# Side-chain replacements in a nanobody against 6-carboxy-5,6,7,8-tetrahydropterin synthase

Target, bacterial 6-carboxy-5,6,7,8-tetrahydropterin synthase: MILVRKYSFQAARKLTKIAPDHICANLHGHTFHITIRIEGPINKKNDFVMDFYDIDKIFNKSVFNLLDHKYLNDIKGLESPTTENLAKWIWNKLVKKLPILKEVNVFENDVYGCVYKGD

Starting nanobody, numbered sequentially along the chain: EVQLVESGGGLVQPGGSLRLSCTASGMSYKYWVMGWYRQAPGNQRELAATILFDDQTRYADSVKGRFTISRDKNTVYLQMNSLKPEDTAVYYCHLLEITDGPDDLDYWGQGTQVTVSS

Modelled complex:
Amino acid sequence: MILVRKYSFQAARKLTKIAPDHICANLHGHTFHITIRIEGPINKKNDFVMDFYDIDKIFNKSVFNLLDHKYLNDIKGLESPTTENLAKWIWNKLVKKLPILKEVNVFENDVYGCVYKGD
Amino acid sequence: EVQLVESGGGLVQPGGSLRLSCTASGMSYKYWVMGWYRQAPGNQRELAATILFDDQTRYADSVKGRFTISRDKNTVYLQMNSLKPEDTAVYYCHLLEITDGPDDLDYWGQGTQVTVSS
Repeated sequence: MILVRKYSFQAARKLTKIAPDHICANLHGHTFHITIRIEGPINKKNDFVMDFYDIDKIFNKSVFNLLDHKYLNDIKGLESPTTENLAKWIWNKLVKKLPILKEVNVFENDVYGCVYKGD
Repeated sequence: EVQLVESGGGLVQPGGSLRLSCTASGMSYKYWVMGWYRQAPGNQRELAATILFDDQTRYADSVKGRFTISRDKNTVYLQMNSLKPEDTAVYYCHLLEITDGPDDLDYWGQGTQVTVSS
């Protein structure tokens, strides 16, 4: 059974390894849409894979509270805050605390984004 | 103060079994992960198995189907079946306490030698 939980946060960033005249080389704000996928058996005691309250506590502490309303470029490991690097950063913050984590999606809109499943 | 007490290693023939145990004392947080990491000589420490506070488990691909992690209160057990020479390593109990603050707390056991040799 795969459990899907969606989050969003707002942050500022600029891309630092692109041409200076590229629009994303300037400081800009985004809403980032995060989806995590967790895979495990249904627990017969409560009929959950995992209690989403516990998932939300771990996610908010480890990811949301560190990113929301922040300048991403100042965060260790996000000095080059591409969608790809953000997805990897989020995975690395969660994987030891959510051992059943299978996938992290980062979308900047409903058109395109990044899917990371670990290395 | 958190302390981890490990036991259960030894020498075993290929195809044999061992059970490791790790008892944690002094834990303060509701959210935690316990598990076993292993390190063969000349290699980096790698995950073998973990158990979450809600008893969900994860295994490295190399041990899946052969190792079983379980818990009784604050003691975690690793049942290792169908042991292979490549399972020879020092096995370290690990506790991650997920705190309310910005930093989590990592604790490591002293390490337990497991040797699989014919």

All structures and binding outcomes here are computed rather than measured.

## CDR3 and CDR2 near target Lys61 and Met50

With D104Y in CDR3, the predicted complex appears far less stable than that of the starting design, which remains the incumbent. Binder Asp104 forms salt bridges with target Lys61 and Lys97, both on helices. Tyrosine cannot supply that negative charge, a likely cause of the loss, although the mutant cannot be placed reliably enough to read its contacts.

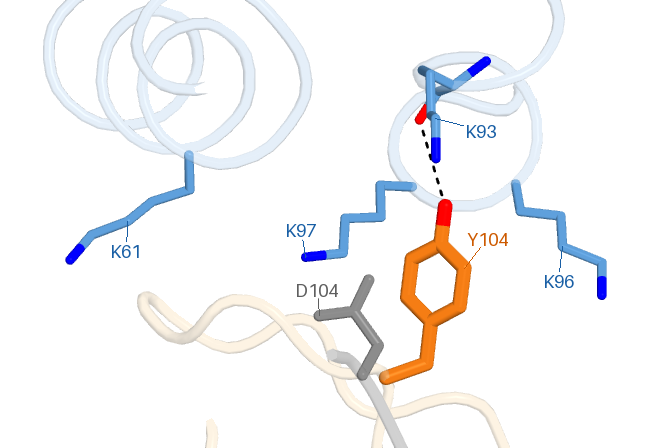
D104Y near target Lys61, Lys93, Lys96 and Lys97, with the old side chain gray, the new one orange and target residues blue. Only one of the repeated predictions is pictured each time, with dashes for its possible hydrogen bonds; a bond that most other predictions lack is treated as absent in the text.

The L52I+T99P mutant is predicted to bind the target better and becomes the incumbent. In CDR2, Ile52 keeps the leucine's contact with target Pro99 but loses target Met50. In CDR3, Thr99 only grazes target Lys61, whereas the new proline accepts a backbone hydrogen bond from it. Binder Asp103 gains a similar bond and binder Lys30 pairs with target Asp54, while binder Val33, Leu96 and Ile98 each lose some packing. Proline may stiffen the loop in a useful shape, but neither replacement is tested alone.

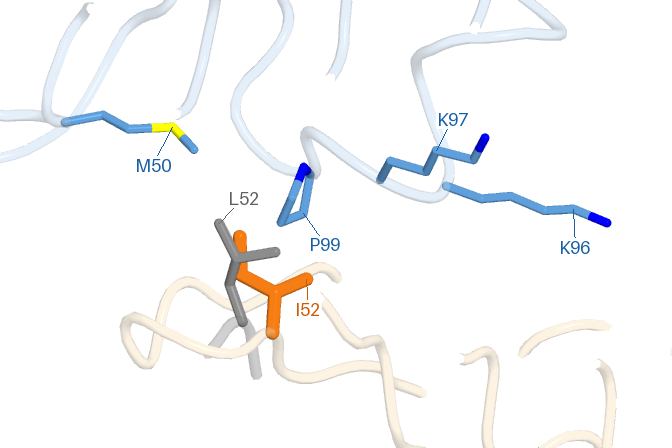
L52I with target Met50, Lys96, Lys97 and Pro99.

S28T+D54A is a predicted gain for binding, and both replacements are carried forward. CDR1 position 28 has no stable target contact with either residue, and CDR2 position 54 only brushes target Asn43 and Met50 before and after. The new packing lies elsewhere: binder Val33 meets target Lys97 and Pro99, and binder Ile52 reaches target Met50. Removing a carboxylate beside methionine may let this nonpolar patch close, though a contribution from S28T cannot be excluded.

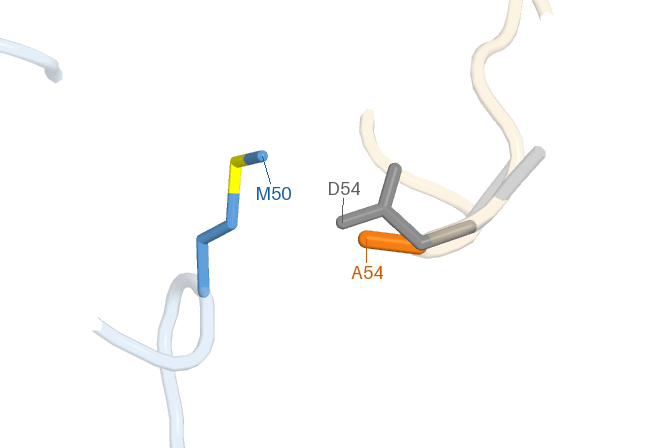
The binder's D54A replacement beside target Met50.

## Around target Lys97 and Pro99

T50W+D103Y leaves predicted affinity about as it is, and the incumbent stays. In CDR2, Thr50 rests against target Pro99; tryptophan keeps that contact, packs against target Lys96 and hydrogen-bonds to its backbone. In CDR3, Tyr103 makes a backbone hydrogen bond to target Lys61, which the incumbent's Asp103 scarcely reaches. Further contacts appear, including a salt bridge from binder Asp100 to target Lys57. However, binder Val33 loses target Pro99, binder Ile52 loses target Met50, and binder Gln56 loses its hydrogen bond to the backbone of target Pro41. The gains and losses plausibly cancel.

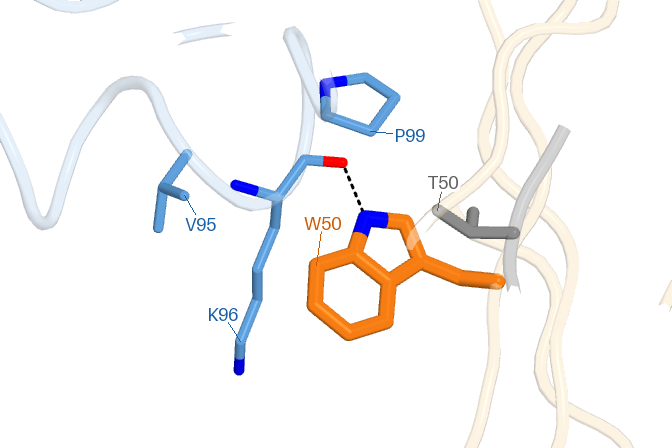
T50W with target Val95, Lys96 and Pro99.

The modelled interaction of the D55N+I98L mutant keeps roughly the strength of the incumbent, and the pair is not adopted. CDR3 Leu98 lies against target Lys61 and Lys97 just as isoleucine does, consistent with their similar size and nonpolar character. In CDR2, Asn55 gives up the aspartate's marginal contact with target Asn43. Binder Val33, Ile52 and Gln56 lose the same contacts as in the preceding mutant, perhaps offset by the salt bridge that again forms between binder Asp100 and target Lys57.

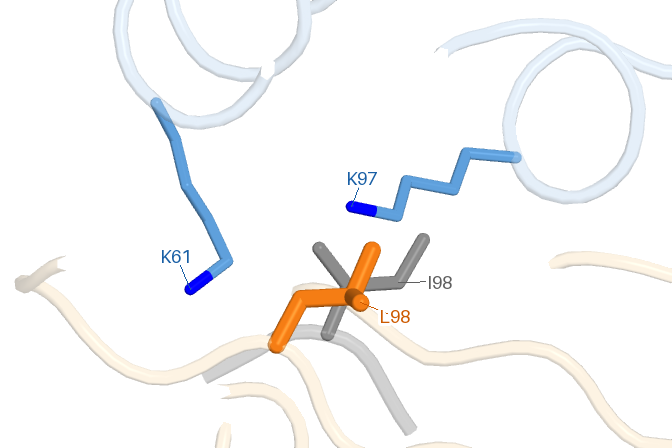
I98L with target Lys61 and Lys97.

For R58W, predicted binding is down, so the arginine is retained. CDR2 Arg58 packs against target Pro99 and hydrogen-bonds to the backbone of target Pro99 and Leu101. Tryptophan merely skims that proline, and binder Val33 and Gln56 also lose contacts. These loop carbonyls seem better served by a flexible side chain with several hydrogen-bond donors than by a rigid ring.

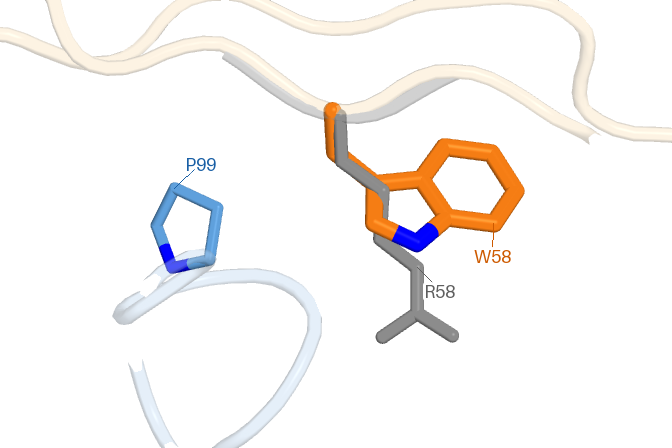
R58W near target Pro99, with the old binder laid onto the new pose.

## The CDR loops along the target helices

With Y31G+F53V, the predicted complex appears far less stable than the incumbent's, and the mutant is set aside. CDR1 Tyr31 hydrogen-bonds to target Asp54 and packs against it and target Lys57, while CDR2 Phe53 covers target Met50, Asp54 and Ile58. Neither smaller residue maintains a contact. Binder Trp32 takes over the phenylalanine's partners without rescuing the outcome, and binder Lys30 loses its salt bridge. At least one of the two original rings probably supplies important packing.

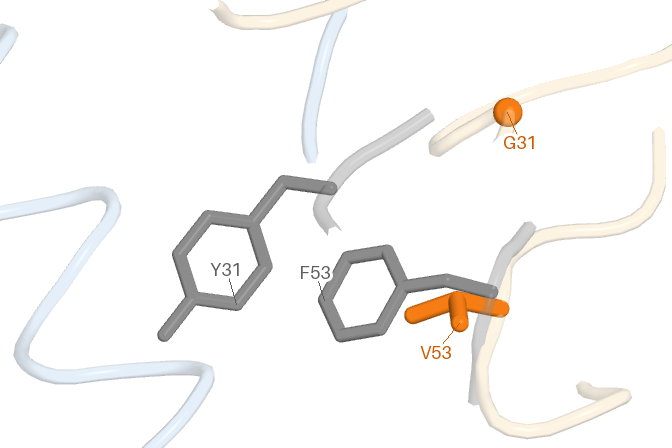
Y31G+F53V, with the old binder laid onto the new pose.

The D55T+G101W mutant is expected to bind the target far worse and is not kept. Local contacts hardly change: CDR2 position 55 still grazes target Asn43, and CDR3 position 101 keeps its backbone hydrogen bond to target Lys61. Elsewhere, binder Arg58 gains target Val95, but binder Lys30, Val33 and Ile52 lose target Asp54, Pro99 and Met50, respectively. Replacing a flexible glycine with tryptophan may strain the loop and shift the binder, though the contacts do not clearly explain so large a drop.

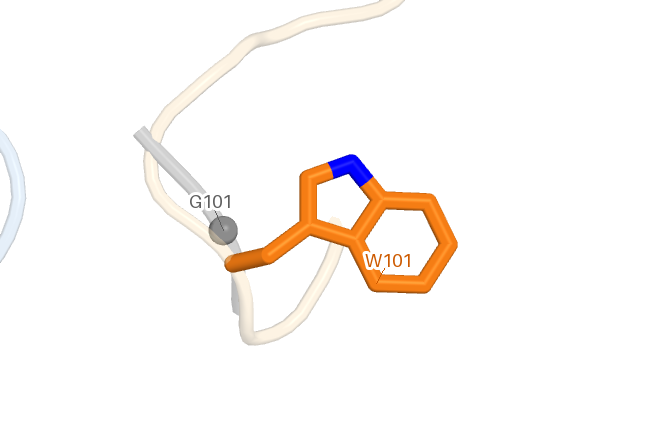
G101W, with no target residue near enough to be drawn.

I98V+P99K, both in CDR3, is a predicted loss for binding, and the incumbent stands. The shorter Val98 keeps target Lys97 but no longer reaches target Lys61, and binder Lys99 lacks the proline's backbone hydrogen bond to Lys61. That target lysine also loses its bonds to binder Gly101 and Asp104, although it gains a salt bridge with binder Asp100. Binder Tyr31 adds packing against target Ile58. Reduced bulk, a looser loop or a new positive charge could each disturb the arrangement around target Lys61.

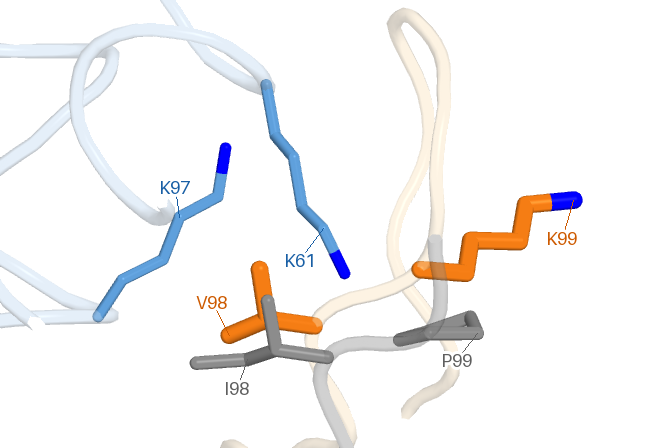
I98V+P99K with target Lys61 and Lys97.

V33E+D104Y greatly weakens predicted affinity and is discarded. In the incumbent, CDR1 Val33 sits against target Lys97 and Pro99, and binder Asp104 bridges target Lys61 and Lys97. The mutant has no dependable modelled position. Because D104Y alone is already very damaging in the starting design, the cost of glutamate at the nonpolar valine site cannot be judged separately.

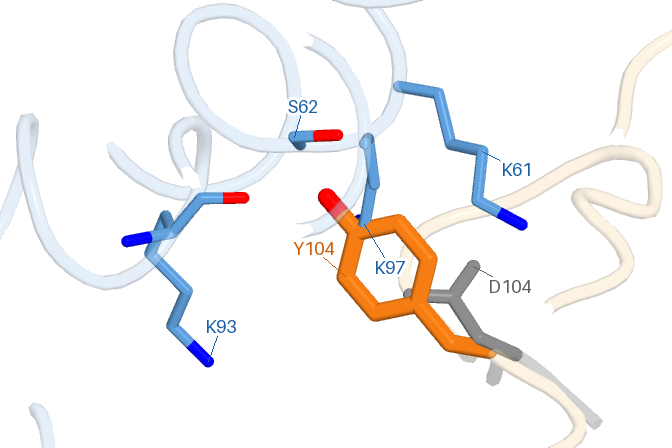
D104Y near target Lys61, Ser62, Lys93 and Lys97, with the mutant laid onto the earlier design's pose.

The computed interaction of the Y31D+F53Y mutant loses much strength against the incumbent, which is retained. Its placement is too uncertain to assign contacts, so any explanation rests on the old ones. Aspartate at binder position 31 would remove a ring and put a negative charge near target Asp54, its former hydrogen-bond partner. Tyrosine at binder position 53 would bring a hydroxyl toward nonpolar target Met50 and Ile58. Either could be unfavorable.

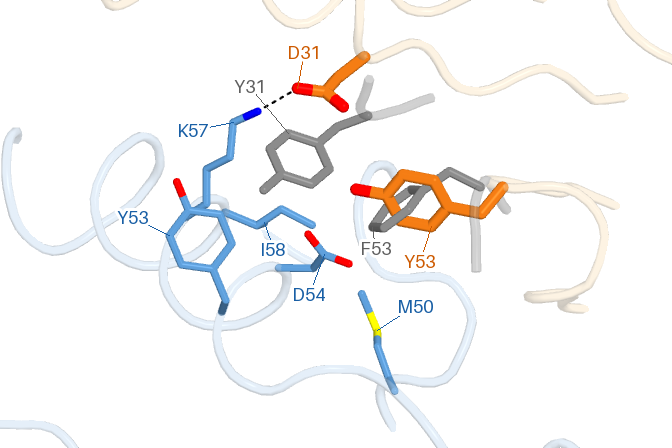
Y31D+F53Y with target Met50, Tyr53, Asp54, Lys57 and Ile58.

## CDR2 and CDR3 at the target loops and adjoining lysines

For D55N+D100S, predicted binding is down, and neither replacement is kept. CDR2 position 55 loses its faint contact with target Asn43, and CDR3 position 100 has no persistent contact before or after. As with D55N+I98L, binder Ile52 loses target Met50 and binder Gln56 loses its bond to target Pro41. Serine cannot form the salt bridge to target Lys57 seen in that earlier mutant, which may explain the different outcomes.

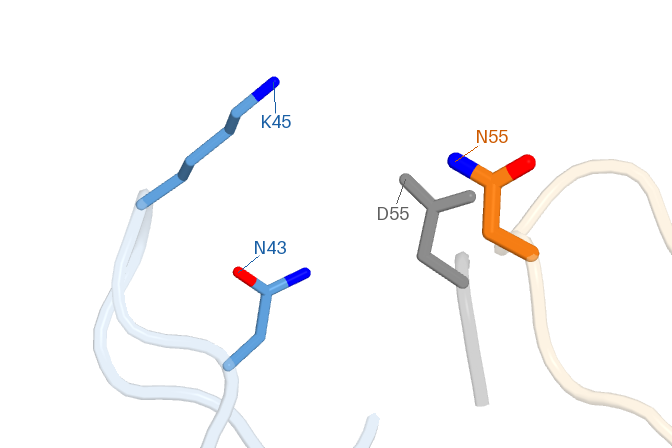
D55N with target Asn43 and Lys45.

With I52F, the predicted complex appears more stable, and this mutant becomes the incumbent. CDR2 Ile52 touches target Met50 and Pro99; phenylalanine keeps both and extends to target Leu98 and Ile100. Binder Tyr31 and Ile98 also gain packing against target Ile58. The improvement belongs to this single replacement, and it suggests that the ring fills a hydrophobic patch that leucine and isoleucine only partly cover.

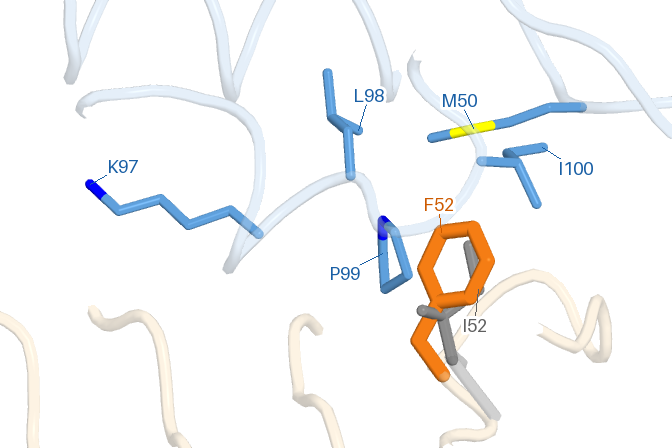
I52F with target Met50, Lys97, Leu98, Pro99 and Ile100.

The L96K mutant is predicted to bind the target far worse, so leucine stays. CDR3 Leu96 lies against target Lys96 and Lys97, whose long hydrocarbon stems can accommodate a nonpolar neighbor. No reliable arrangement emerges for the mutant, but repulsion from placing another positive charge beside these lysines is a reasonable inference.

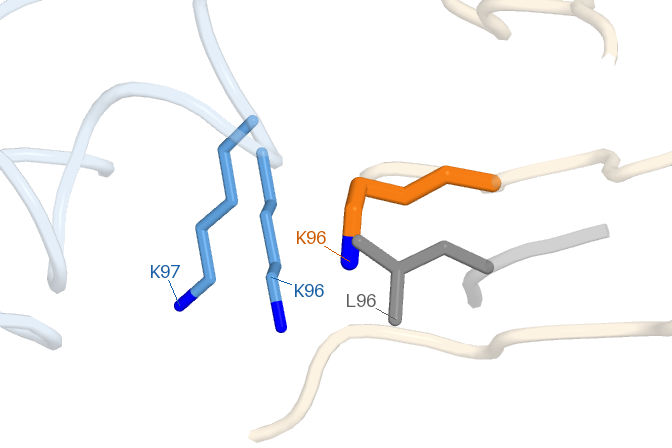
The binder's L96K replacement with target Lys96 and Lys97.

Q56F is a large predicted loss for binding and is not carried forward. CDR2 Gln56 hydrogen-bonds to the backbone of target Pro41 and Val49 while packing against target Pro41 and Ile100. Phenylalanine touches all three but makes neither bond. Binder Tyr31 and Ile98 also lose target Ile58, although binder Asp100 pairs with target Lys57. Covering polar backbone groups without satisfying them probably costs more than the added packing returns.

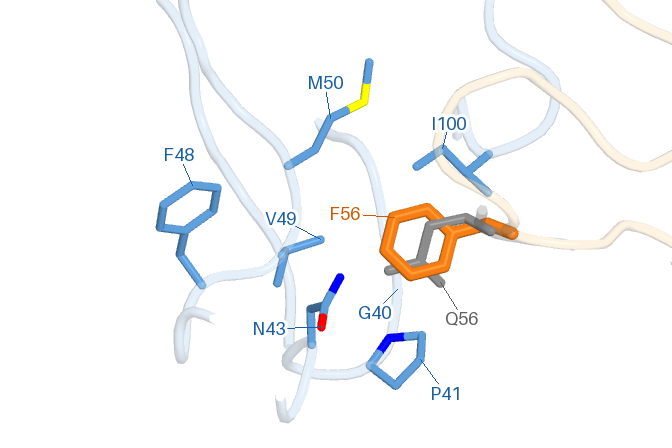
Q56F with target Gly40, Pro41, Asn43, Phe48, Val49, Met50 and Ile100.

F53Y+I98G sharply weakens predicted affinity, leaving the incumbent in place. Binder Phe53 contacts target Met50, Asp54 and Ile58, and binder Ile98 contacts target Ile58, Lys61 and Lys97; the mutant's contacts cannot be modelled with confidence. Glycine removes the CDR3 side chain, while tyrosine adds polarity to a largely nonpolar contact. Both mutants containing F53Y fare very poorly, but each has a second drastic replacement, so the hydroxyl's own effect remains unresolved.

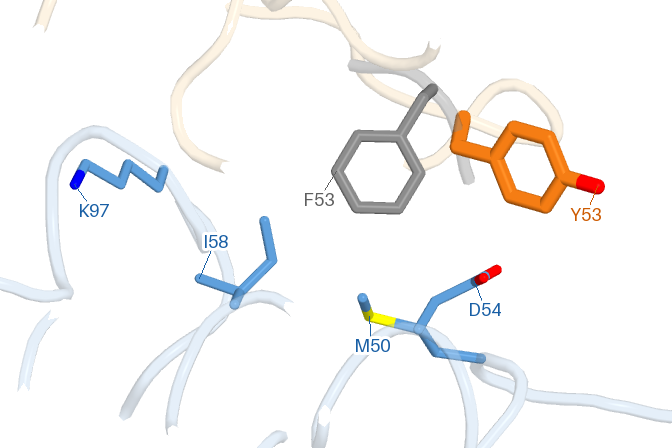
F53Y near target Met50, Asp54, Ile58 and Lys97, with the mutant laid onto the earlier design's pose.

## The interface as a whole

The best design carries S28T+L52F+D54A+T99P relative to the start. It is predicted to bind far better than the starting nanobody, and its interface is modelled with confidence.

Final sequence: EVQLVESGGGLVQPGGSLRLSCTASGMTYKYWVMGWYRQAPGNQRELAATIFFADQTRYADSVKGRFTISRDKNTVYLQMNSLKPEDTAVYYCHLLEIPDGPDDLDYWGQGTQVTVSS

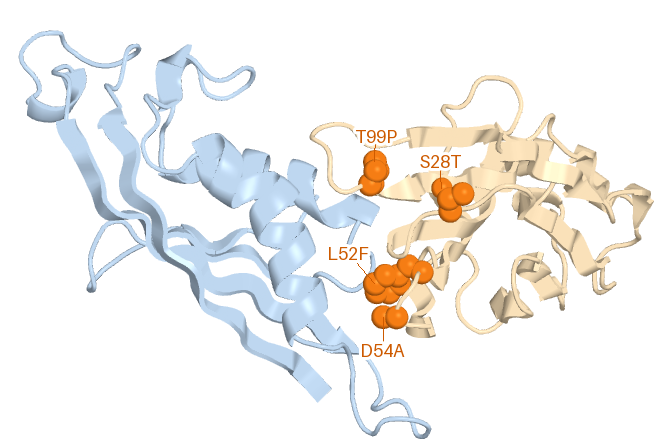
The whole final complex, with the target pale blue, the binder pale orange and side chains that differ from the start as orange spheres.

The predictions favor a nonpolar, aromatic center. Binder Phe52 covers target Met50, Leu98, Pro99 and Ile100, while binder Phe53 and Tyr31 lie against the helix bearing target Asp54 and Ile58. Aliphatic residues at binder positions 33, 96 and 98 pack against the target's lysines, with leucine apparently tolerated at 98. Binder Ala54 and Pro99 accompany improvements, though only in paired replacements.

Around this center, the predictions favor specific polar partners: binder Gln56 and Arg58 for the target's loop backbone, and binder Asp104 for target Lys61 and Lys97. They disfavor the aromatic replacements tried at these three positions and a positive charge at binder position 96. Paired replacements also argue against shrinking binder residues 31, 53 and 98 or enlarging binder Gly101. Added bulk is favored where it meets hydrophobic surface without sacrificing a hydrogen bond or salt bridge.